# Antibody changes at the surface of a YlxR family protein

The target is a YlxR family protein from Actinomycetes: MDPVRTCIGCRSRSPKSSLLRVVSRGSVVVVDDSASMDGRGAWVHPSAECVEKAITRRAFGRALRIAGTADVQNLQNRLNG

The starting antibody Fv, numbered sequentially along each chain, is: VH: QVQLVQSGAEVKKPGSSVKVSCKASGGSINDFEISWVRQAPGQGLEWMGWIDSLLGIDNYAQKFQGRVIITADESSNTAYMELNSLKSEDTAVYYCAKEGDLIYVGGKLTYIGGLDIWGQGTMVTVSS VL: DIVLTQTPLSLPVSLGDQASISCRSSQSLLTSNGNTWLHWYLQKPGQSPKLLIYKVSNRFSGVPDRFSGSGSGTDFTLKISRVEAEDLGVYFCSQDKDGDTTTFGAGTKLELK

A model of the two together, with the target as the first chain:
Amino acid sequence: MDPVRTCIGCRSRSPKSSLLRVVSRGSVVVVDDSASMDGRGAWVHPSAECVEKAITRRAFGRALRIAGTADVQNLQNRLNG
Amino acid sequence: QVQLVQSGAEVKKPGSSVKVSCKASGGSINDFEISWVRQAPGQGLEWMGWIDSLLGIDNYAQKFQGRVIITADESSNTAYMELNSLKSEDTAVYYCAKEGDLIYVGGKLTYIGGLDIWGQGTMVTVSS
Amino acid sequence: DIVLTQTPLSLPVSLGDQASISCRSSQSLLTSNGNTWLHWYLQKPGQSPKLLIYKVSNRFSGVPDRFSGSGSGTDFTLKISRVEAEDLGVYFCSQDKDGDTTTFGAGTKLELK
């Protein structure tokens, strides 16, 4: 059975392989490409729409237990690169 | 139309537990973030905690940590709040409420926050 | 915890009066994305609270335009331009600045003289 995860942007269940795992380092949301980084993780579709929904919903800070505002610039830059 | 319908009034003895149900209709419980809020007679509103059952995320107010358990059951479309080790000070009306989410305002997707839909409340009386 | 202080706690009015209710926060409710996470609720006698205003000044669906919210940072106001009988009850402000916890003001009872 293929593992599924829930996208924190659109709230749809999807195969893990179709999602990005993110973790926090301080207030920064970091992409975990190998899904091997330590700590609490969250999953999001690698799309501008899903990332923007998650940002607007304040989902990154909630899911990753970030105090204050989550810094998503590195994640947003990754989607444009 | 999303609606939240709660279980009926309860009378409990000190030291016991109560579990209040909150059944959703007009949408799936998995699409909602559910908060629990109580109101002692003649008093204000006191937030207890919330759950997002789809993402497996919850949080509790510090005052209630260790005594409150908030859960949800997708198959029955119902959220639950269990409060343990009841004291007379826990006599209150207990509400479930849905957190506001994304809506379109003038063609723009907007997150409203707050608590936009409330259950009817469940009176819990704790007396010896 | 962020403390919300409402004034007055009781506001006697006549129908047709303008009413003004204050909510002051112990810290700014503005977040870096430009949102201010202050909401207003009305609880009519014997009913559950209902959302009136979200994020300072936005009227929730079905809320009449005689209700308006304003303020910034730590100081917020709810105004009712012409009080009607259906407006009587207790008004609460609330905040969810961190997206993870919620606190309420103590409430303001709007009642007939």
């Amino acid at each position: 059975m293929d593992p599924v995860r829930t996208c924190i942007g659109c709230r749809s269940r999807s195969p893990k392989s179709s999602l990005l795992r993110v973790v926090s380092r301080g207030s920064v949301v970091v992409v975990d490409d190998s899904a091997s980084m330590d700590g609490r993780g969250a999953w999001v579709h690698p799309s501008a729409e899903c990332v923007e929904k998650a940002i607007t919903r304040r989902a990154f800070g909630r899911a990753l237990r970030i105090a204050g505002t989550a810094d998503v610039q590195n994640l947003q830059n990754r989607l444009n690169g | 139309q999303v609606q939240l319908v709660q279980s009926g009034a309860e009378v409990k003895k000190p030291g016991s537990s109560v579990k209040v149900s909150c059944k959703a209709s007009g949408g799936s419980i998995n699409d909602f973030e559910i908060s629990w809020v109580r109101q002692a007679p003649g008093q204000g509103l006191e937030w207890m905690g919330w759950i997002d059952s789809l993402l497996g995320i919850d949080n509790y107010a510090q005052k209630f940590q260790g005594r409150v358990i908030i859960t949800a059951d997708e198959s029955s479309n119902t959220a639950y709040m269990e409060l343990n080790s009841l004291k007379s000070e826990d006599t209150a009306v207990y509400y479930c409420a849905k957190e506001g989410d994304l809506i379109y305002v003038g063609g723009k997707l907007t997150y409203i926050g707050g608590l936009d839909i409330w259950g009817q409340g469940t009176m819990v009386t704790v007396s010896s | 915890d962020i403390v919300l202080t409402q004034t007055p706690l009781s506001l006697p009015v006549s129908l047709g009066d303008q009413a003004s209710i204050s909510c002051r926060s112990s810290q700014s409710l503005l977040t870096s994305n430009g949102n201010t996470w202050l909401h207003w609720y009305l609880q009519k006698p014997g009913q559950s609270p209902k959302l009136l205003i979200y994020k300072v000044s936005n009227r929730f669906s079905g809320v009449p335009d005689r209700f308006s919210g304003s303020g910034s940072g730590t100081d917020f106001t709810l105004k009712i331009s012409r009080v009607e009988a259906e407006d009587l009850g207790v008004y609460f402000c609330s905040q969810d600045k961190d997206g993870d916890t919620t606190t309420f003001g103590a409430g303001t009872k709007l009642e007939l003289k």

Every structure and binding outcome here is a prediction from modelled complexes, not a measurement.

## Contacts with target Arg11, Arg57 and Arg58

Do heavy N30E, heavy D101E and light S32G send predicted binding up, down, or leave it flat? Down, so the starting design remains the incumbent, the best so far. In it, heavy Asn30 makes a backbone hydrogen bond with target Arg11, heavy Asp101 forms a salt bridge with target Arg57, and light Ser32 hydrogen bonds to target Thr69. The variant cannot be placed reliably, leaving the costly change unidentified.

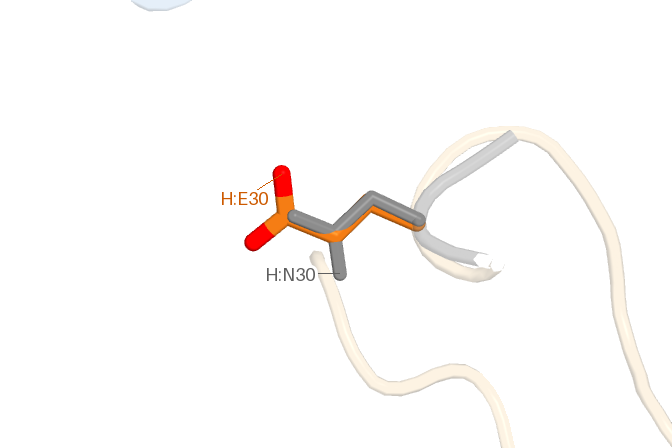
Heavy N30E is laid onto the earlier pose, old side chain gray and new orange, with target residues, blue in other close-ups, too distant to draw. Each close-up shows one of several predicted models, with close polar atoms joined by dashes; some don't hold up in repeat predictions, and the text doesn't count them.

Up, down, or flat: expected binding after heavy D52N, heavy L102I and light D96M? Down, and the incumbent stays. Heavy Asp52 and light Asp96 pair with target Arg11 and Arg58 respectively, while heavy Leu102 lies against target Lys53, Thr56 and Arg57. Removing acids from an interface so rich in arginine may hurt, but the variant has no dependable structure to confirm this.

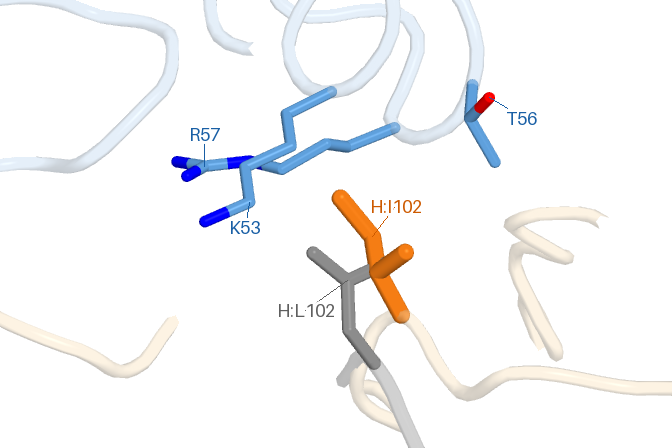
Heavy L102I is shown with target Lys53, Thr56 and Arg57.

Does light D96Y alone make the modelled association less stable? Yes, it becomes less stable, and the change is dropped. Light Asp96, in CDR-L3, holds target Arg58 through a salt bridge and a backbone hydrogen bond. Tyrosine removes the charge and adds a large ring. Either could matter, since the variant's position on the target is uncertain.

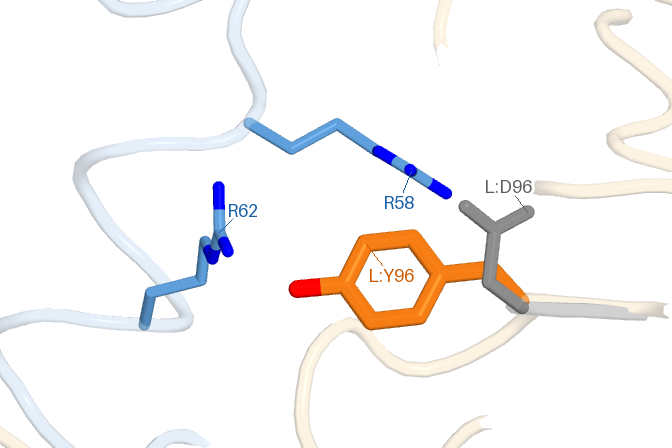
Light D96Y is overlaid on the earlier pose beside target Arg58 and Arg62.

How does predicted binding move with heavy D31M, F32Y and L54I: up, down, or flat? Up, by a large margin, and this variant becomes the incumbent. In CDR-H1, heavy Asp31 only grazes target Arg11, whereas Met31 packs against it and makes a backbone hydrogen bond. A flexible, nonpolar side chain plausibly suits the hydrocarbon stem of arginine.

Heavy Tyr32 stays as marginal to target Arg11 as phenylalanine, and heavy Ile54 keeps leucine's contacts with target Thr6 and Arg11. Elsewhere, heavy Leu109 gains packing with target Glu52 and Thr56, while heavy Leu55 leaves target Thr6 and heavy Asp58 loses its backbone bond with target Arg65. This step alone cannot divide the credit.

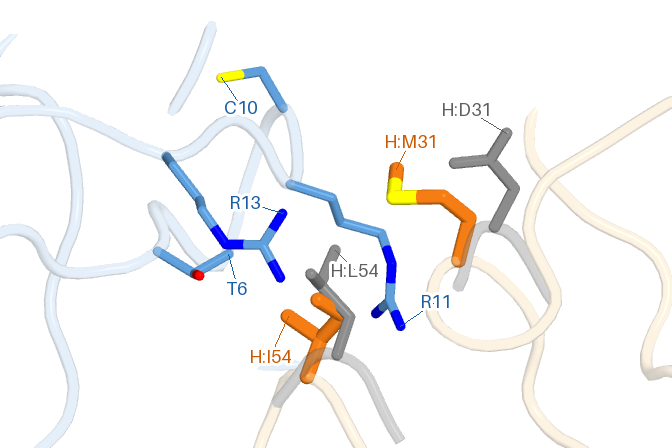
Heavy L54I and D31M appear with target Thr6, Cys10, Arg11 and Arg13.

## The heavy loops against the target's strand and helical residues

Up, down, or flat: computed binding after heavy D52W, E99D and Y111E? Far down, so none is kept. Heavy Trp52 trades the salt bridge with target Arg11 for packing against target Arg11, Arg57 and Ala59. The shortened acid at heavy 99 switches from target Arg58 and Arg62 to Arg11 and Arg57, and heavy Glu111 takes over its former partners. Heavy Trp50 loses target Arg62, and heavy Asp101 loses target Arg57. The new charge pairs apparently fail to replace the original arrangement.

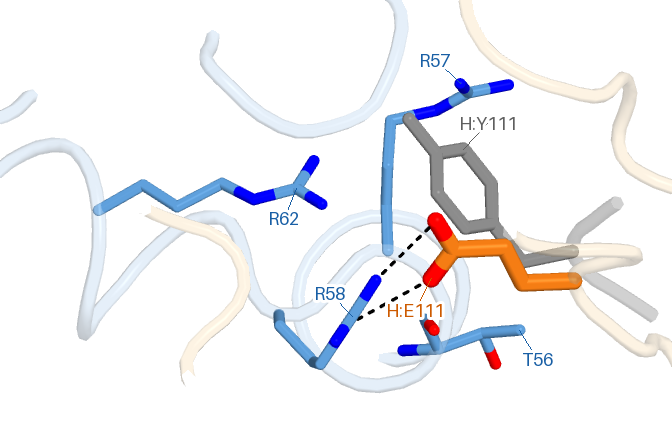
Heavy Y111E is shown among target Thr56, Arg57, Arg58 and Arg62.

Does heavy M31D make the predicted complex less stable? Yes, much less stable, and methionine stays. Restoring aspartate removes this residue's packing and backbone hydrogen bond with target Arg11. Heavy Glu33 also loses its salt bridge to that arginine, and heavy Leu109 slips off target Glu52 and Thr56. This isolates heavy Met31 as important to the incumbent, and shows that an acid near an arginine need not pair with it.

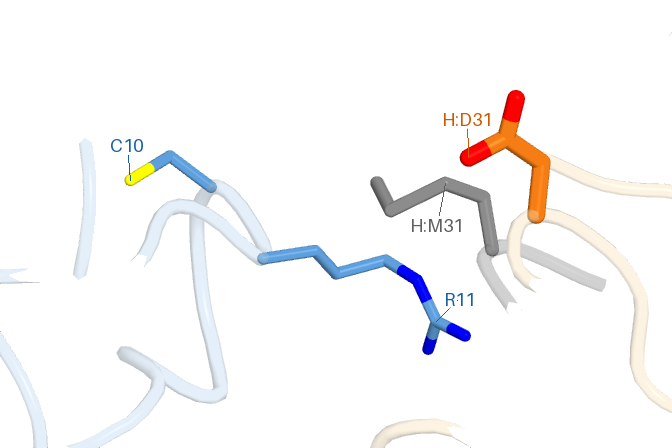
Heavy M31D appears beside target Cys10 and Arg11.

Is expected binding up, down, or flat for the heavy L102V variant? Sharply down, so leucine is retained. In CDR-H3, heavy Leu102 spans the target's helical Lys53, Thr56 and Arg57, but the shorter valine reaches only Arg57. Heavy Asp101 loses its salt bridge, and heavy Glu99 shifts from target Arg58 to Arg57. Leucine's reach seems to cover the helix and help keep the neighbouring charge pairs aligned.

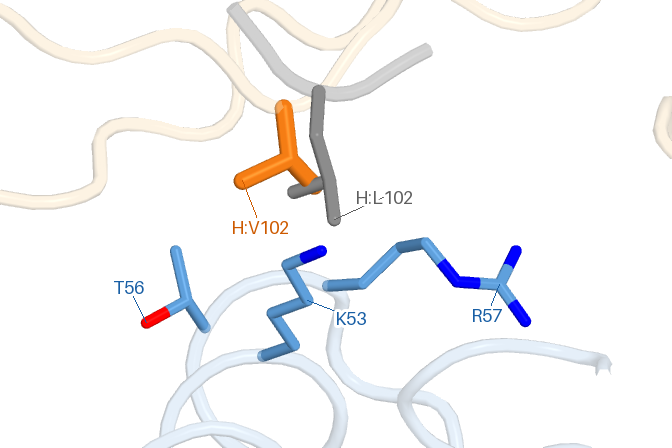
Heavy L102V is drawn with target Lys53, Thr56 and Arg57.

Up, down, or flat: modelled binding after heavy I54L, G56Y and D101S? Down a long way, leaving the incumbent in place. Heavy Ile54 rests on target Thr6 and Arg11, heavy Gly56 skims target Arg40 and Arg65, and heavy Asp101 pairs with target Arg57. Serine cannot supply that charge, and tyrosine could crowd CDR-H2, but without a trustworthy bound structure these remain guesses.

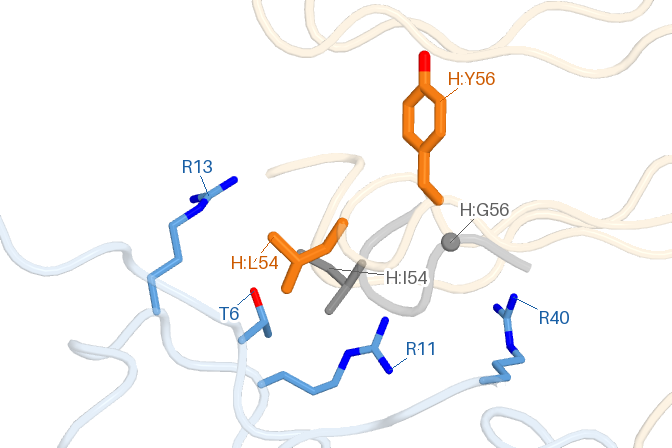
Heavy I54L and G56Y are laid onto the earlier pose near target Thr6, Arg11, Arg13 and Arg40.

Do heavy M31D, D52Q and Y111W destabilize the computed association? Yes, greatly, and they are discarded. Heavy Met31 and Asp52 engage target Arg11, while heavy Tyr111 lies against target Thr56 and Arg57 and hydrogen bonds to target Arg62. The new contacts are unresolved. Heavy M31D is costly alone, so this step says little about glutamine or tryptophan.

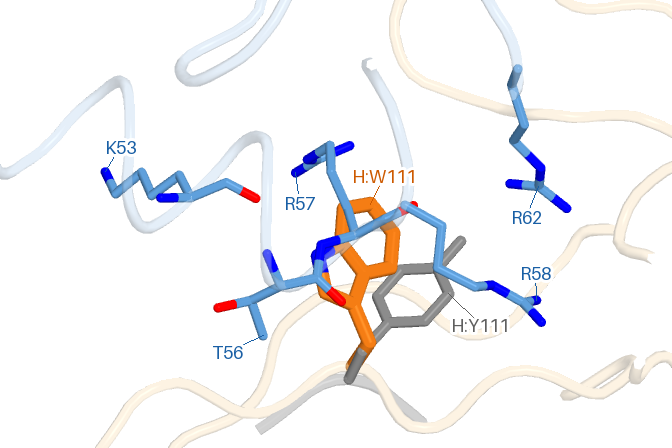
Heavy Y111W is set on the earlier pose with target Lys53, Thr56, Arg57, Arg58 and Arg62.

With heavy L55I, heavy L109R and light D96P, is predicted binding up, down, or flat? Steeply down, and the incumbent holds. Heavy Leu55 contacts target Ile8, Ala63 and Arg40, heavy Leu109 covers target Glu52, Lys53 and Thr56, and light Asp96 pairs with target Arg58. No convincing placement emerges for the variant. Adding a positive charge while removing a negative one may suit this basic surface poorly, and proline could distort CDR-L3.

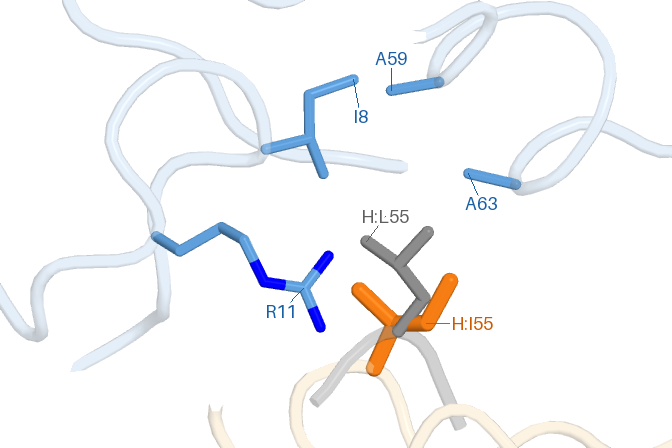
Heavy L55I is superimposed on the earlier pose by target Ile8, Arg11, Ala59 and Ala63.

Up, down, or flat: expected affinity after heavy M31F, L109I and Y111F? Far down, so these go no further. Heavy Phe31 only brushes target Arg11, suggesting that nonpolar character alone does not replace methionine. Heavy Ile109 keeps leucine's partners. Heavy Phe111 still covers target Thr56 and Arg57 but, lacking a hydroxyl, loses the hydrogen bond to target Arg62. Salt bridges from heavy Glu99 to target Arg58 and heavy Asp101 to target Arg57 also disappear.

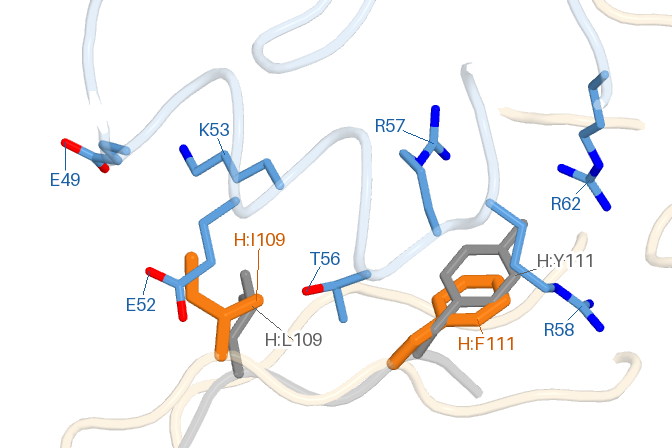
Heavy Y111F and L109I appear with target residues including Glu52, Lys53, Thr56, Arg57 and Arg62.

Do heavy L102Y, heavy L109G and light W37G make the modelled complex less stable? Yes, far less, and the incumbent is unchanged. These heavy leucines cover the target's helical stretch from Glu52 to Arg57, and light Trp37, in the framework, leans against target Arg58. Glycine offers no side chain for such packing, a likely cost, though the variant's binding geometry is too uncertain to tell.

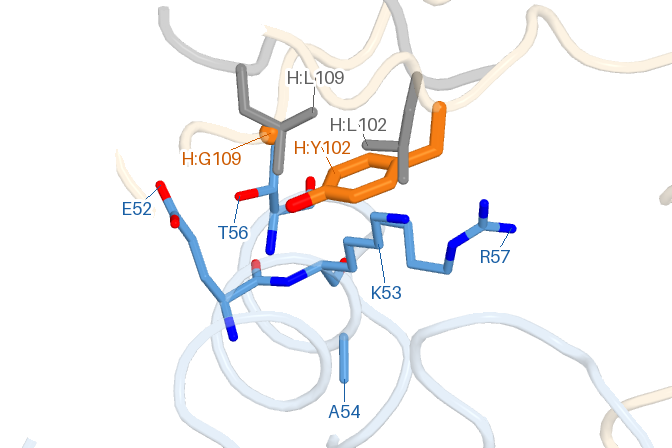
Heavy L102Y and L109G are overlaid on the earlier pose along target Glu52, Lys53, Ala54, Thr56 and Arg57.

Which way does heavy Y104T take computed binding: up, down, or flat? Down by a lot, so tyrosine stays. Heavy Tyr104, in CDR-H3, makes only glancing contact with target Lys53, and threonine makes no lasting contact at all. Heavy Asp58 even regains its backbone bond with target Arg65. The contacts do not explain so large a loss; perhaps the ring supports the loop's shape.

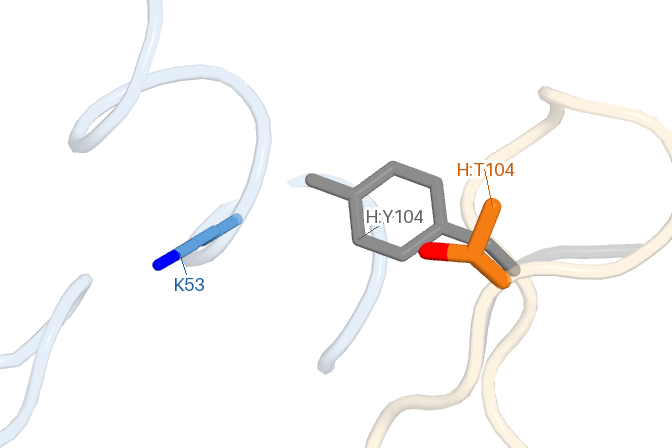
Heavy Y104T is shown beside target Lys53.

## Around target Thr6 and Arg11

Up, down, or flat: predicted binding after heavy M31D, heavy T110H and light T31S? Strongly down, and nothing carries forward. Heavy Thr110 scarcely meets target Thr56, and light Thr31 has no consistent target partner. The variant gives no reliable contacts. Losing heavy Met31's hold on target Arg11 could be enough, though the other changes may contribute.

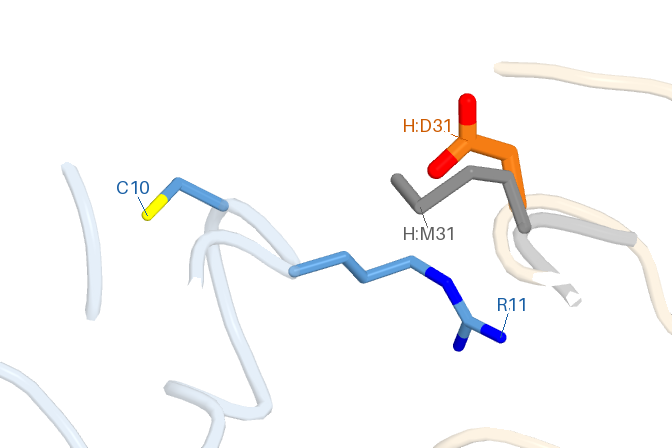
Heavy M31D is placed on the earlier pose next to target Cys10 and Arg11.

Does heavy I54A make the predicted association less stable? No, it becomes more stable, and this variant is the new incumbent. In CDR-H2, heavy Ile54 presses against target Thr6 and Arg11, which alanine hardly reaches. Its neighbour, heavy Leu55, however, regains packing with target Thr6. A smaller side chain may let the loop settle more comfortably, outweighing the contact it gives up.

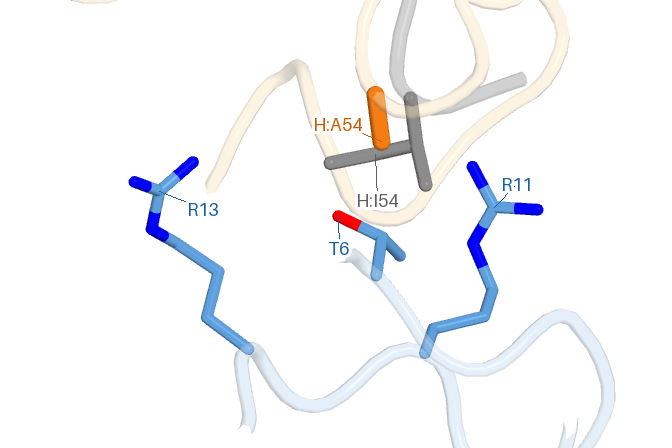
Heavy I54A is drawn with target Thr6, Arg11 and Arg13.

Is modelled binding up, down, or flat with heavy Y32P, D52N and D101R? Far down, so the incumbent stands. Heavy Tyr32 is peripheral to target Arg11, but heavy Asp52 and Asp101 form salt bridges with target Arg11 and Arg57. Neutralizing the former acid and reversing the latter's charge probably undermines that attraction, and proline may bend CDR-H1. The variant's pose is too doubtful to check.

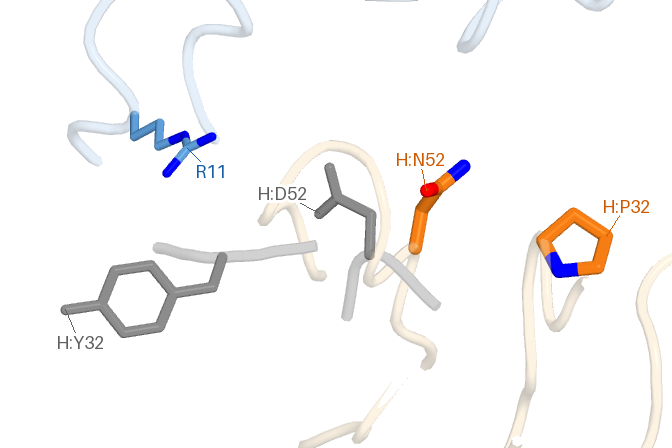
Heavy D52N and Y32P appear with target Arg11.

## CDR-L3 and target Arg58

Up, down, or flat: expected binding after light D96V, K97L and D100T? Up, and all three join the incumbent. Light Val96 gives up the salt bridge with target Arg58 but keeps the backbone hydrogen bond. Light Leu97 makes its own backbone bond to that arginine, which lysine only grazes. Light Asp100 has no steady partner at this stage, whereas Thr100 nestles against target Arg62.

Heavy Ile57 also gains packing with target Ala63, and heavy Asp58 a salt bridge with target Arg65. The loop's fit seems to matter more than its charges, though no single change can claim the gain. Lost charge alone is thus a less likely explanation for the earlier light D96Y result.

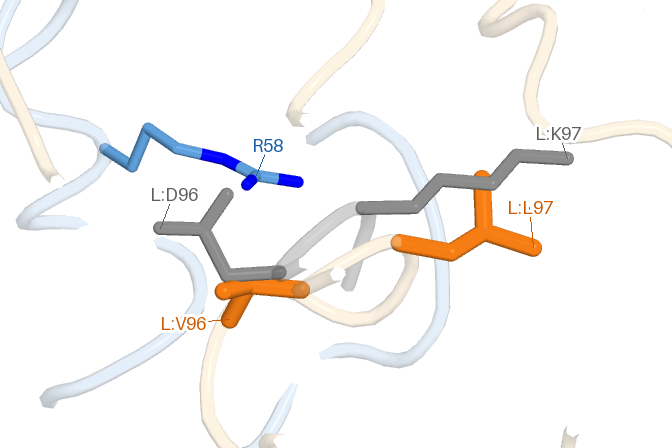
Light D96V and K97L are shown beside target Arg58.

Do heavy M31D, heavy A54L and light V96D make the computed association less stable? Yes, it becomes less stable, and these reversions are set aside. Heavy Leu54 recovers packing with target Thr6 and Arg11, and light Asp96 recovers its salt bridge with target Arg58, but heavy Asp31 loses methionine's packing and backbone bond with target Arg11. The result agrees with the single changes that favor methionine at heavy 31 and alanine at heavy 54, without separating their effects.

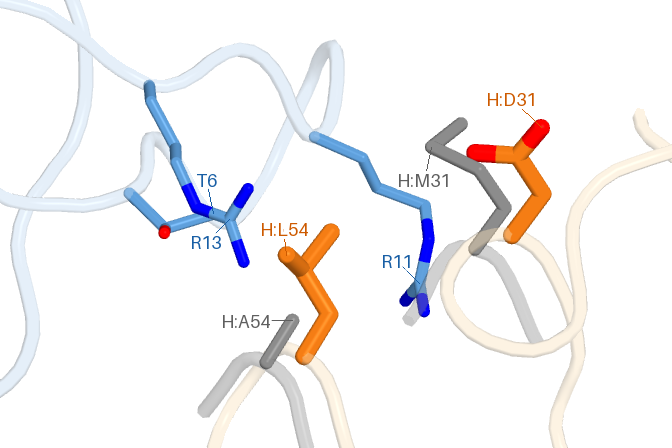
Heavy A54L and M31D appear with target Thr6, Arg11 and Arg13.

## The whole interface

The best design carries heavy D31M, F32Y and L54A with light D96V, K97L and D100T, and is predicted to bind far better than the start, with a confidently modelled interface.

Its sequence is: VH: QVQLVQSGAEVKKPGSSVKVSCKASGGSINMYEISWVRQAPGQGLEWMGWIDSALGIDNYAQKFQGRVIITADESSNTAYMELNSLKSEDTAVYYCAKEGDLIYVGGKLTYIGGLDIWGQGTMVTVSS VL: DIVLTQTPLSLPVSLGDQASISCRSSQSLLTSNGNTWLHWYLQKPGQSPKLLIYKVSNRFSGVPDRFSGSGSGTDFTLKISRVEAEDLGVYFCSQVLDGTTTTFGAGTKLELK

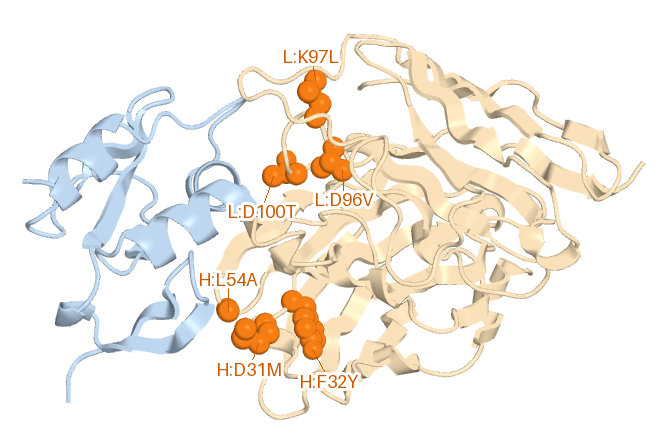
The final complex shows the target in pale blue and the binder in pale orange, with side chains that differ from the start as orange spheres.

What does this target want from a binder? The predictions favor meeting its arginines with a mix of well-placed acids, packing and backbone hydrogen bonds. Heavy Asp52 pairs with target Arg11, heavy Asp101 with target Arg57, heavy Glu33 and Glu99 with target Arg62, and heavy Asp58 with target Arg65, though none of these acids is tested alone.

Single changes give the clearest preferences: flexible methionine at heavy 31, small alanine at heavy 54, leucine's reach at heavy 102 and tyrosine at heavy 104. Grouped changes suggest keeping heavy Leu109 and Tyr111 against the target's helical face, with light Trp37 and uncharged residues at light 96, 97 and 100 around target Arg58 and Arg62.

The predictions disfavor aspartate at heavy 31, tyrosine at light 96, trimming the large CDR-H3 side chains, and combinations that disturb heavy Asp52 or Asp101. Even on this basic surface, an acid appears useful only where its geometry fits.